Designing a minibinder for an Araneus ventricosus peptidase A2 domain

The target is the peptidase A2 domain-containing protein from Araneus ventricosus.

Target sequence: MAADVKGQNNCRLVIHDRPSGLNFLVDTGADISVVPPSSAERCKPKSLLNLLAANGTKINTYGTRNLSLNIGLRRIFPWSFIIADVSRPILGADFLTHYGIIIDFKSKCLKDQQTTLTSTGKISTDNTP

Starting binder: SVRLFIEFLADAYREAKRSGNGREQLEELLRMLEQLLSRAGPRMRRRIERMIRRVREMLEELQ

Folding the sequences together gives this model.
């Protein structure tokens, strides 16, 4: 039954990255982690790579941005994000599975399977389908 | 979910042929796909590998 999917869609965890100041929406349904372009990045020619949203919408990209995340798990997570026309930064399944990080929606946190540490986030106010 | 858009590769080739920077753009695309490949699961890996082969063919054709 998909009833829990509805509950998961209502509970969207947001995690703060201290070095960049970005607030990432944690989304296990996103195959790829992405960030919106800065003003400077948007002025560059778009990349030949496009992404596809779940609804079939084409998403332009503008290369990659390397970040070293500090998200409260007492270690730094280097990651190359695709710069894409999205409304907010998304920390997707690629990052989470690579580093062995689990979402605990009940506790509103990310859990690091390697260290057992947790990082408490915030719940997004928007119930976007 | 965000997914790679294979159909847009046809448009990518046309754009690269038209552009004065076509080789550089395709090389950037190749680098992005290689990064994605290193983190892909088994099913996505095969898809990205096919895309990489297509981009390499495009680079050969641009000469």
């Amino acid at each position: 039954m998909a009833a829990d999917v509805k509950g998961q869609n209502n509970c969207r965890l947001v995690i703060h990255d201290r070095p960049s100041g970005l607030n990432f929406l944690v989304d296990t349904g996103a195959d790829i982690s992405v960030v919106p372009p800065s003003s400077a990045e948007r002025c560059k020619p778009k990349s030949l790579l496009n992404l596809l949203a779940a609804n079939g919408t084409k998403i332009n990209t503008y290369g990659t941005r390397n970040l070293s995340l500090n998200i409260g798990l007492r270690r730094i997570f280097p990651w190359s994000f695709i710069i894409a026309d999205v409304s907010r930064p998304i920390l997707g399944a690629d990052f989470l599975t690579h580093y062995g990080i689990i979402i605990d929606f009940k506790s509103k946190c990310l859990k690091d399977q390697q260290t057992t540490l947790t990082s408490t986030g915030k719940i997004s106010t928007d119930n976007t389908p | 979910s965000v997914r790679l858009f294979i159909e847009f590769l046809a448009d990518a080739y046309r754009e690269a042929k038209r552009s004065g920077n076509g080789r550089e753009q395709l090389e950037e695309l190749l680098r992005m796909l290689e990064q994605l490949l290193s983190r892909a699961g088994p099913r996505m890996r095969r898809r990205i590998e096919r895309m990489i082969r297509r981009v390499r063919e495009m680079l050969e054709e641009l000469q």

All structures and binding effects described here are computational predictions, not laboratory measurements.

1. What does A12M/L29W do to the starting binder? Prediction: It comes out behind. Binder A12 and L29 originally rest against target L48, with L29 also reaching target L49. The variant cannot be placed reliably, so crowding by the larger side chains is only a possible explanation.

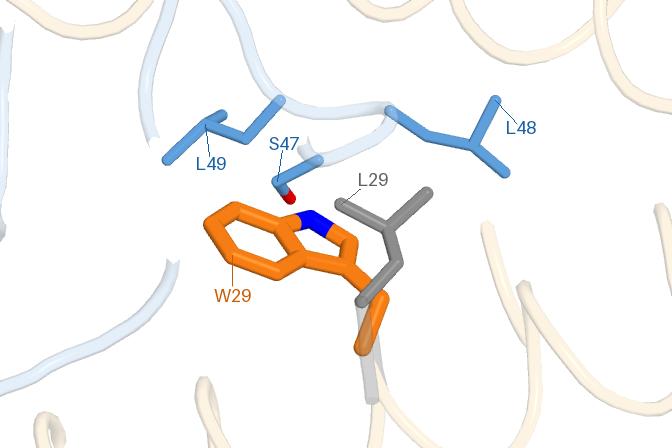
L29W near target S47, L48 and L49, with the old side chain gray, the new one orange and target residues blue. Here and below, any dashes link polar atoms that lie close in one sampled model; the text goes by what most predictions agree on, which may be fewer bonds.

2. How does A12S/L29W fare? Prediction: Binding is expected to weaken, again without a dependable binding arrangement. Since serine is small, suspicion falls on the bulky tryptophan beside target L48 and L49, although neither trial isolates it.

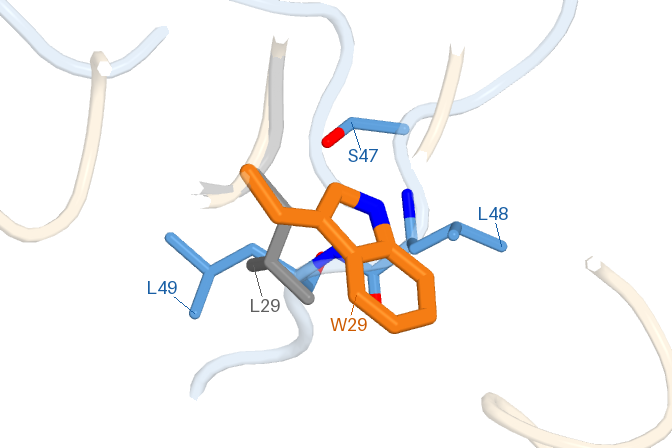
L29W overlaid on the earlier pose, near target S47, L48 and L49.

3. What happens with V2Y/F5Y? Prediction: The pair is harmless but offers no gain, and is not kept. Binder residue 2 trades target L51 for the largely hydrophobic A53, I59, V86 and I90. Binder residue 5 retains its backbone hydrogen bond with target N50. The contacts do not explain why the broader packing brings nothing.

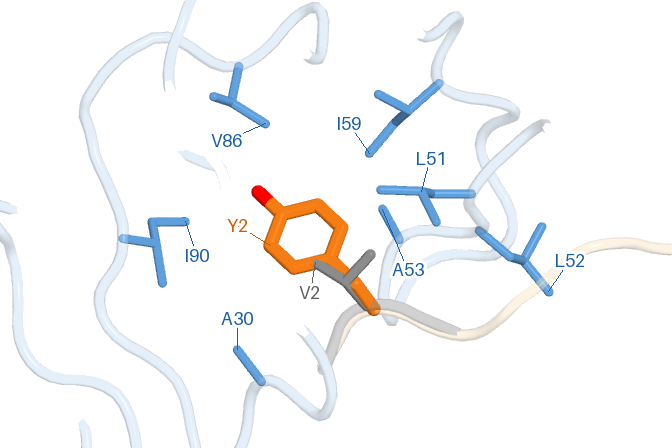
V2Y among target L51, A53, I59, V86 and I90.

4. Does F5I/Q35F change anything? Prediction: It finishes about level with the start, which remains the running best. The backbone hydrogen bond of binder residue 5 moves from target N50 to L52, suggesting that the strand can slide. Binder F35 lies against target S80 but cannot form glutamine's side-chain hydrogen bond.

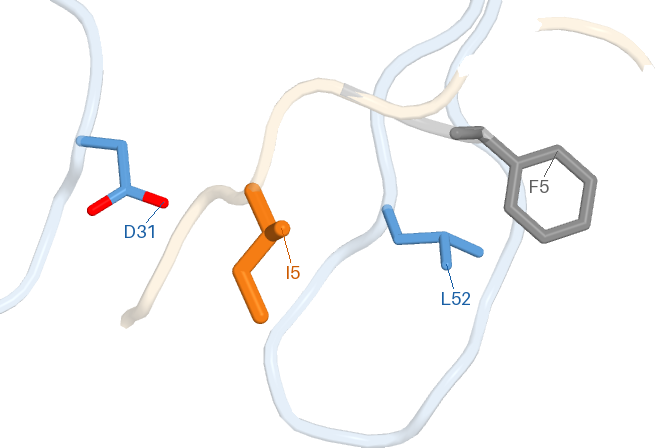
F5I near target D31 and L52, with the old binder overlaid on the new pose.

5. What about R3E/Q35A? Prediction: Modelled binding is essentially unchanged, so the start stays. Binder residue 3 shifts its backbone hydrogen bond from target L52 to A54 and meets target G29. Alanine gives up the bond to target S80, which is either dispensable or compensated for.

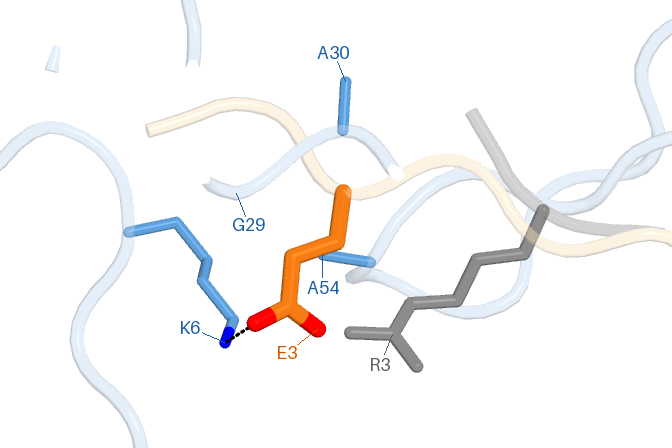
R3E near target G29, A30 and A54, with the old binder overlaid on the new pose.

6. What follows from F8V/L26D? Prediction: The modelled interface deteriorates. Binder L26 originally leans on target L48, which binder F8 grazes, and the variant has no trustworthy placement. A charged aspartate plausibly suits this hydrophobic neighbor poorly, though shrinking residue 8 may also matter.

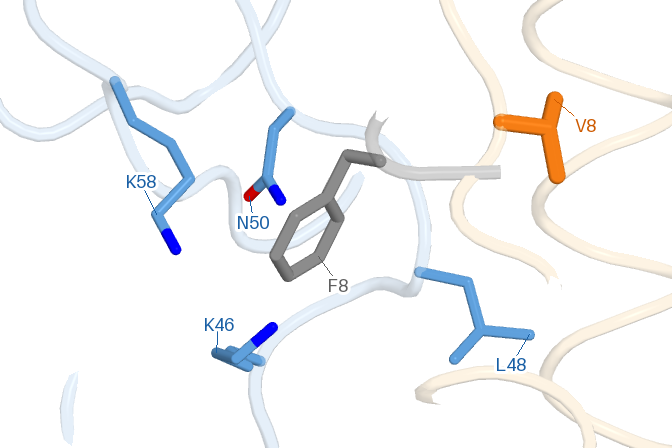
F8V overlaid on the earlier pose, near target K46, L48, N50 and K58.

7. How does L4V/L9N compare? Prediction: It comes out far ahead and becomes the running best. Binder L9 has no lasting target contact, whereas N9 touches target L48 and N50, pairing backbones with the former and hydrogen bonding to the latter. Binder V4 settles against target I32, which L4 only brushes. Binder E7 also gains a salt bridge to target K58. Asparagine may secure the end of the strand, but the two substitutions share the credit.

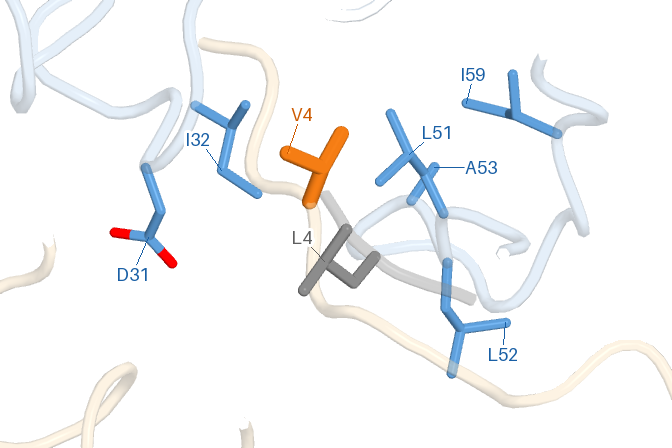
L4V near target I32, L51 and L52, with the old binder overlaid on the new pose.

8. What does S1Y/N9H do to this design? Prediction: Binding is expected to weaken sharply. Binder Y1 makes firmer contact than serine with target G29, but H9 loses asparagine's hydrogen bonds and merely skims target L48 and L49. The histidine ring may not fit where the compact amide does.

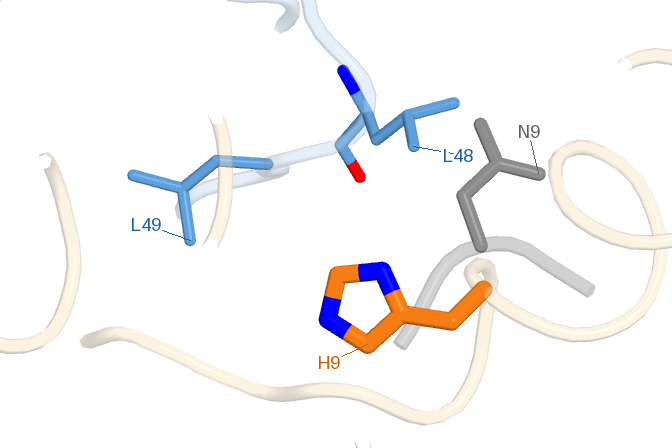
N9H near target L48 and L49, with the old binder overlaid on the new pose.

9. Where does V2D/F8Y land? Prediction: Behind the running best. Binder residue 2 exchanges a backbone hydrogen bond with target A30 for a salt bridge with target R12. Binder residue 8 stays against target L48, while E7 loses its packing with target K58. The new charge pair apparently does not repay these changes.

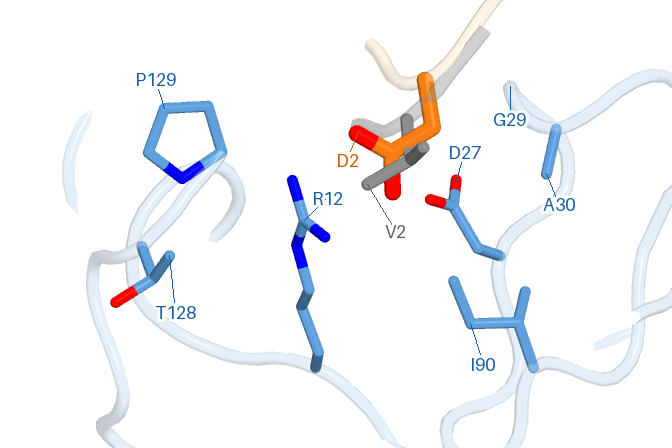
V2D near target R12, D27, G29 and A30.

10. What is the effect of L26K/Q35K? Prediction: A loss in modelled binding. Binder K26 still meets target L48, but K35 loses glutamine's hydrogen bond to target S80. Either that or a charge beside the target leucine could be responsible.

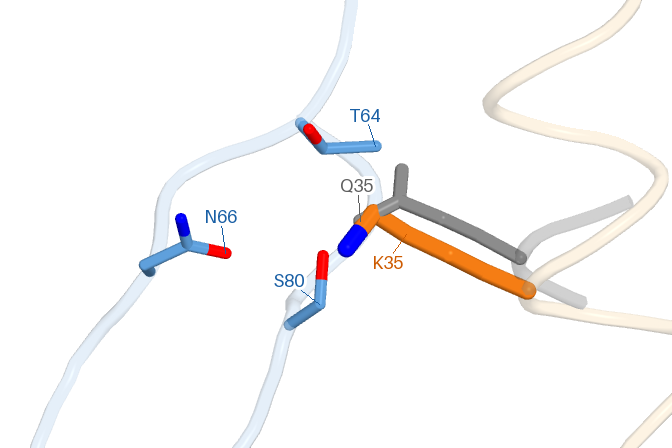
Q35K near target T64, N66 and S80.

11. How does Q25M/R39I turn out? Prediction: The pair is harmful. Binder M25 keeps contact with target L48 and adds S47. Binder I39 touches target W79 and D94, but cannot reproduce arginine's hydrogen bond to the target S80 backbone. That loss may outweigh the bonds gained elsewhere.

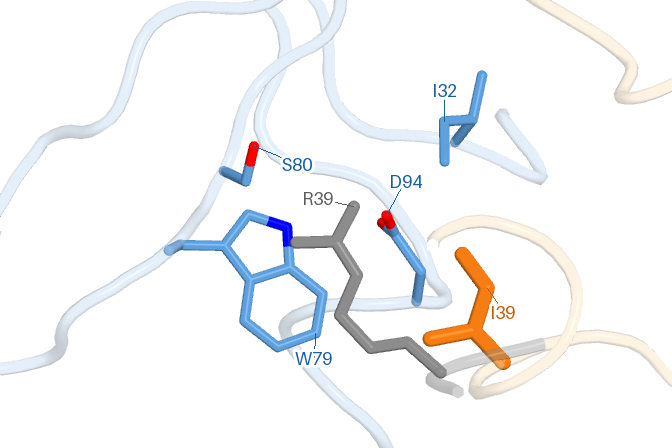
R39I near target W79, S80 and D94.

12. What comes of A12R/R39Q? Prediction: The modelled interface improves, and both substitutions carry forward. Where alanine hardly reaches the target, binder R12 lies along target K46 and L48 and hydrogen bonds to the K46 backbone. The amide of binder Q39 preserves the bond to the target S80 backbone, while binder Q35 gains one to target N66. Either substitution could drive the gain.

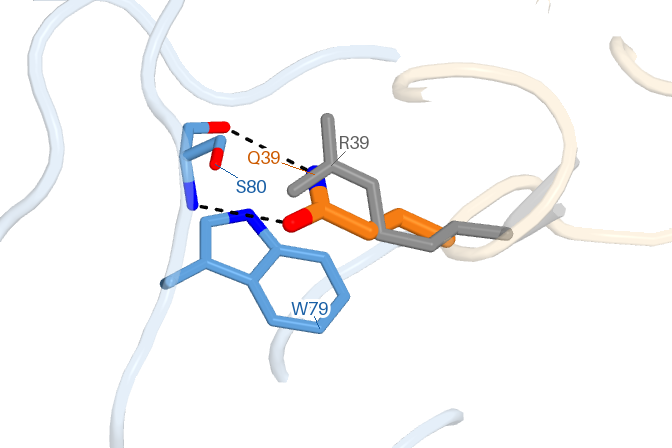
R39Q beside target W79 and S80.

13. Does R12E/M32V make a difference? Prediction: Hardly any, and the running best stands. Binder E12 keeps target L48 but releases K46. Binder V32 retains only target T64, losing L49, G63 and I82. The contacts do not explain the tie, which cautions against treating binder R12 as essential.

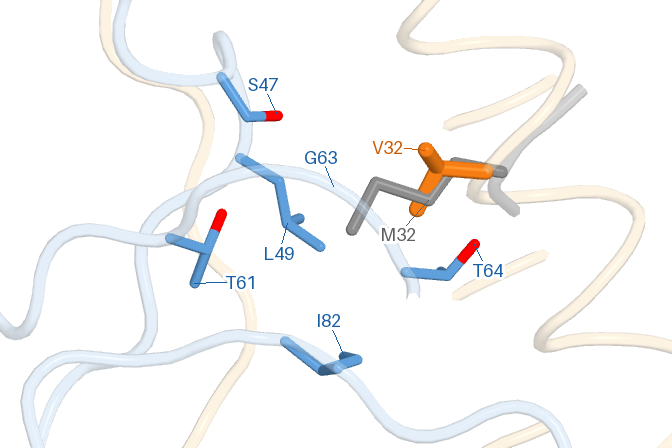
M32V near target L49, G63, T64 and I82.

14. What does Y13R/R43M bring? Prediction: It falls behind. Binder residue 13 leaves target L48, and neutral M43 cannot maintain arginine's salt bridge to target D31. Binder N9 also loses its hydrogen bonds, so the cost may be spread across the interface.

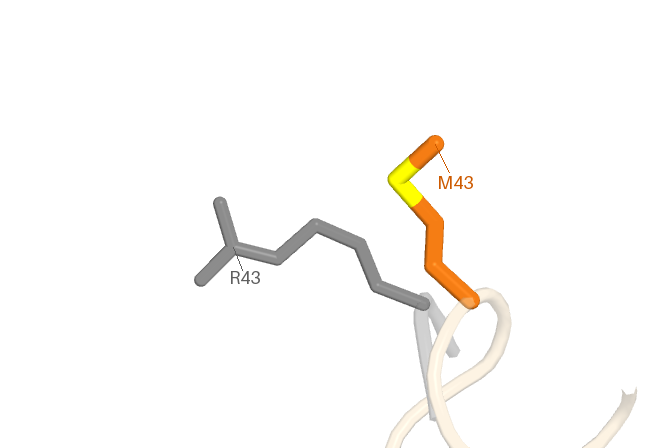
R43M with the old binder overlaid on the new pose and no target residue close enough to draw.

15. How does the design respond to Q25M/Q39Y? Prediction: The modelled interface deteriorates greatly. Binder M25 still meets target L48. Binder Y39 stays against target W79 and S80 but lacks the hydrogen bond to the S80 backbone. This echoes trial 11, although both trials include Q25M, which may itself be costly.

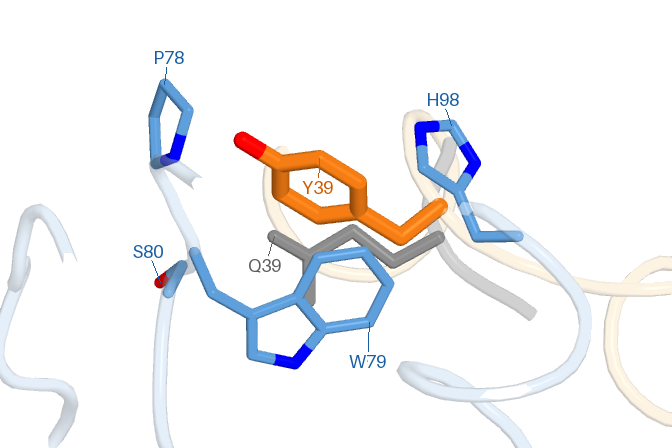
Q39Y near target P78, W79, S80 and H98.

16. What happens with L36M/G41V? Prediction: Binding is expected to strengthen, making this the running best. Flexible binder M36 keeps leucine's contact with target I82 and adds L49. Binder V41 reaches target D31, A93 and D94, where glycine has no stable contact. Both plausibly fill spare space.

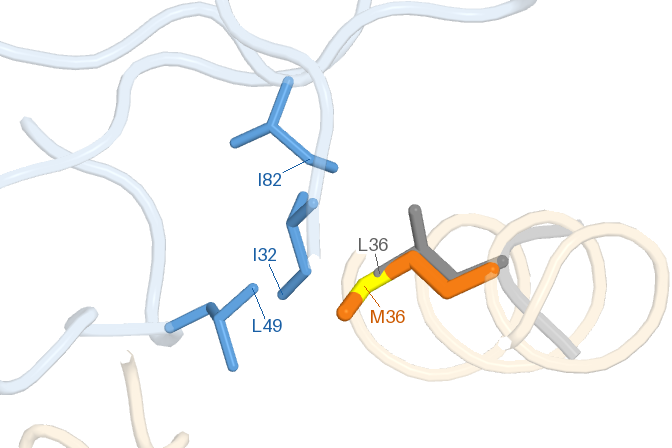
L36M among target I32, L49 and I82.

17. How does V4G/E7Y fare? Prediction: It is roughly neutral and is not adopted. Binder G4 hydrogen bonds through its backbone to target D31, replacing valine's now faint contacts. Binder Y7 keeps the backbone bond with target N50 and trades the salt bridge to target K58 for packing against N50 and L52. These exchanges may cancel out.

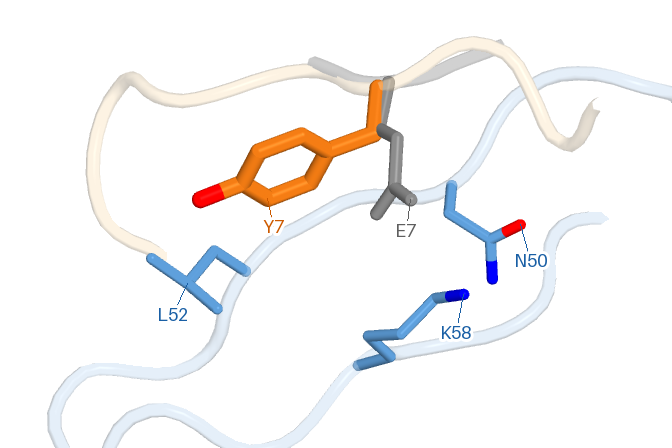
E7Y near target N50, L52 and K58.

18. What results from R12Y/M51W? Prediction: A loss in computed binding. Binder residue 12 moves its hydrogen bond from the backbone of target K46 to that of L48, and W51 loses methionine's contact with target L49. Binder N9 no longer pairs with target L48 and binder E7 loses its salt bridge, suggesting that the aromatic side chains disturb the strand.

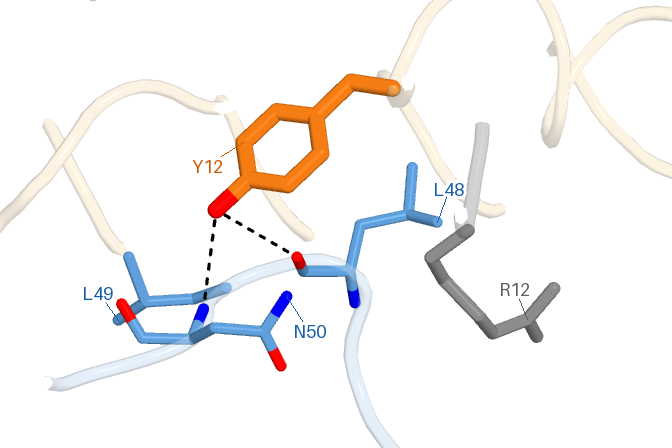
R12Y near target L48, L49 and N50, with the old binder overlaid on the new pose.

The best design overall comes from trial 16 and carries L4V/L9N/A12R/L36M/R39Q/G41V. It comes out far ahead of the start in the prediction, with a confidently modelled interface.

Final binder: SVRVFIEFNADRYREAKRSGNGREQLEELLRMLEQMLSQAVPRMRRRIERMIRRVREMLEELQ

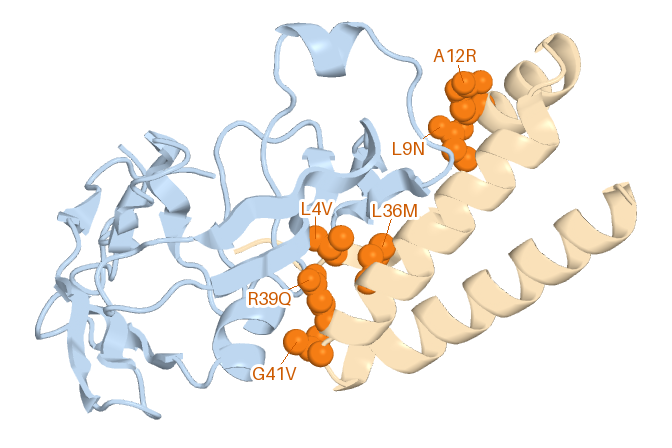
The final complex, with the target pale blue, the binder pale orange and side chains that differ from the start as orange spheres.

What does this target want from a binder? Substitutions come in pairs throughout, so individual preferences are inferred. The predictions favor backbone pairing of binder residues 3, 5, 7 and 9 with target A54, L52, N50 and L48. Side chains at the first three can vary, while position 9 does best with asparagine, which also bonds to target N50.

They also favor nonpolar packing around target L48, L49 and I82, supplied by binder F8, Y13, L26, L29, M36 and M51, and a small hydrophobic side chain at binder position 41. Binder position 39 suits a flexible hydrogen bond donor, glutamine or arginine, for the target S80 backbone, and position 43 suits a positive charge facing target D31. At binder position 12, arginine and glutamate both appear acceptable.

The predictions argue against tryptophan at binder positions 29 and 51, charge at 13 and 26, and substitutions that sacrifice the hydrogen bonds at 9 and 39.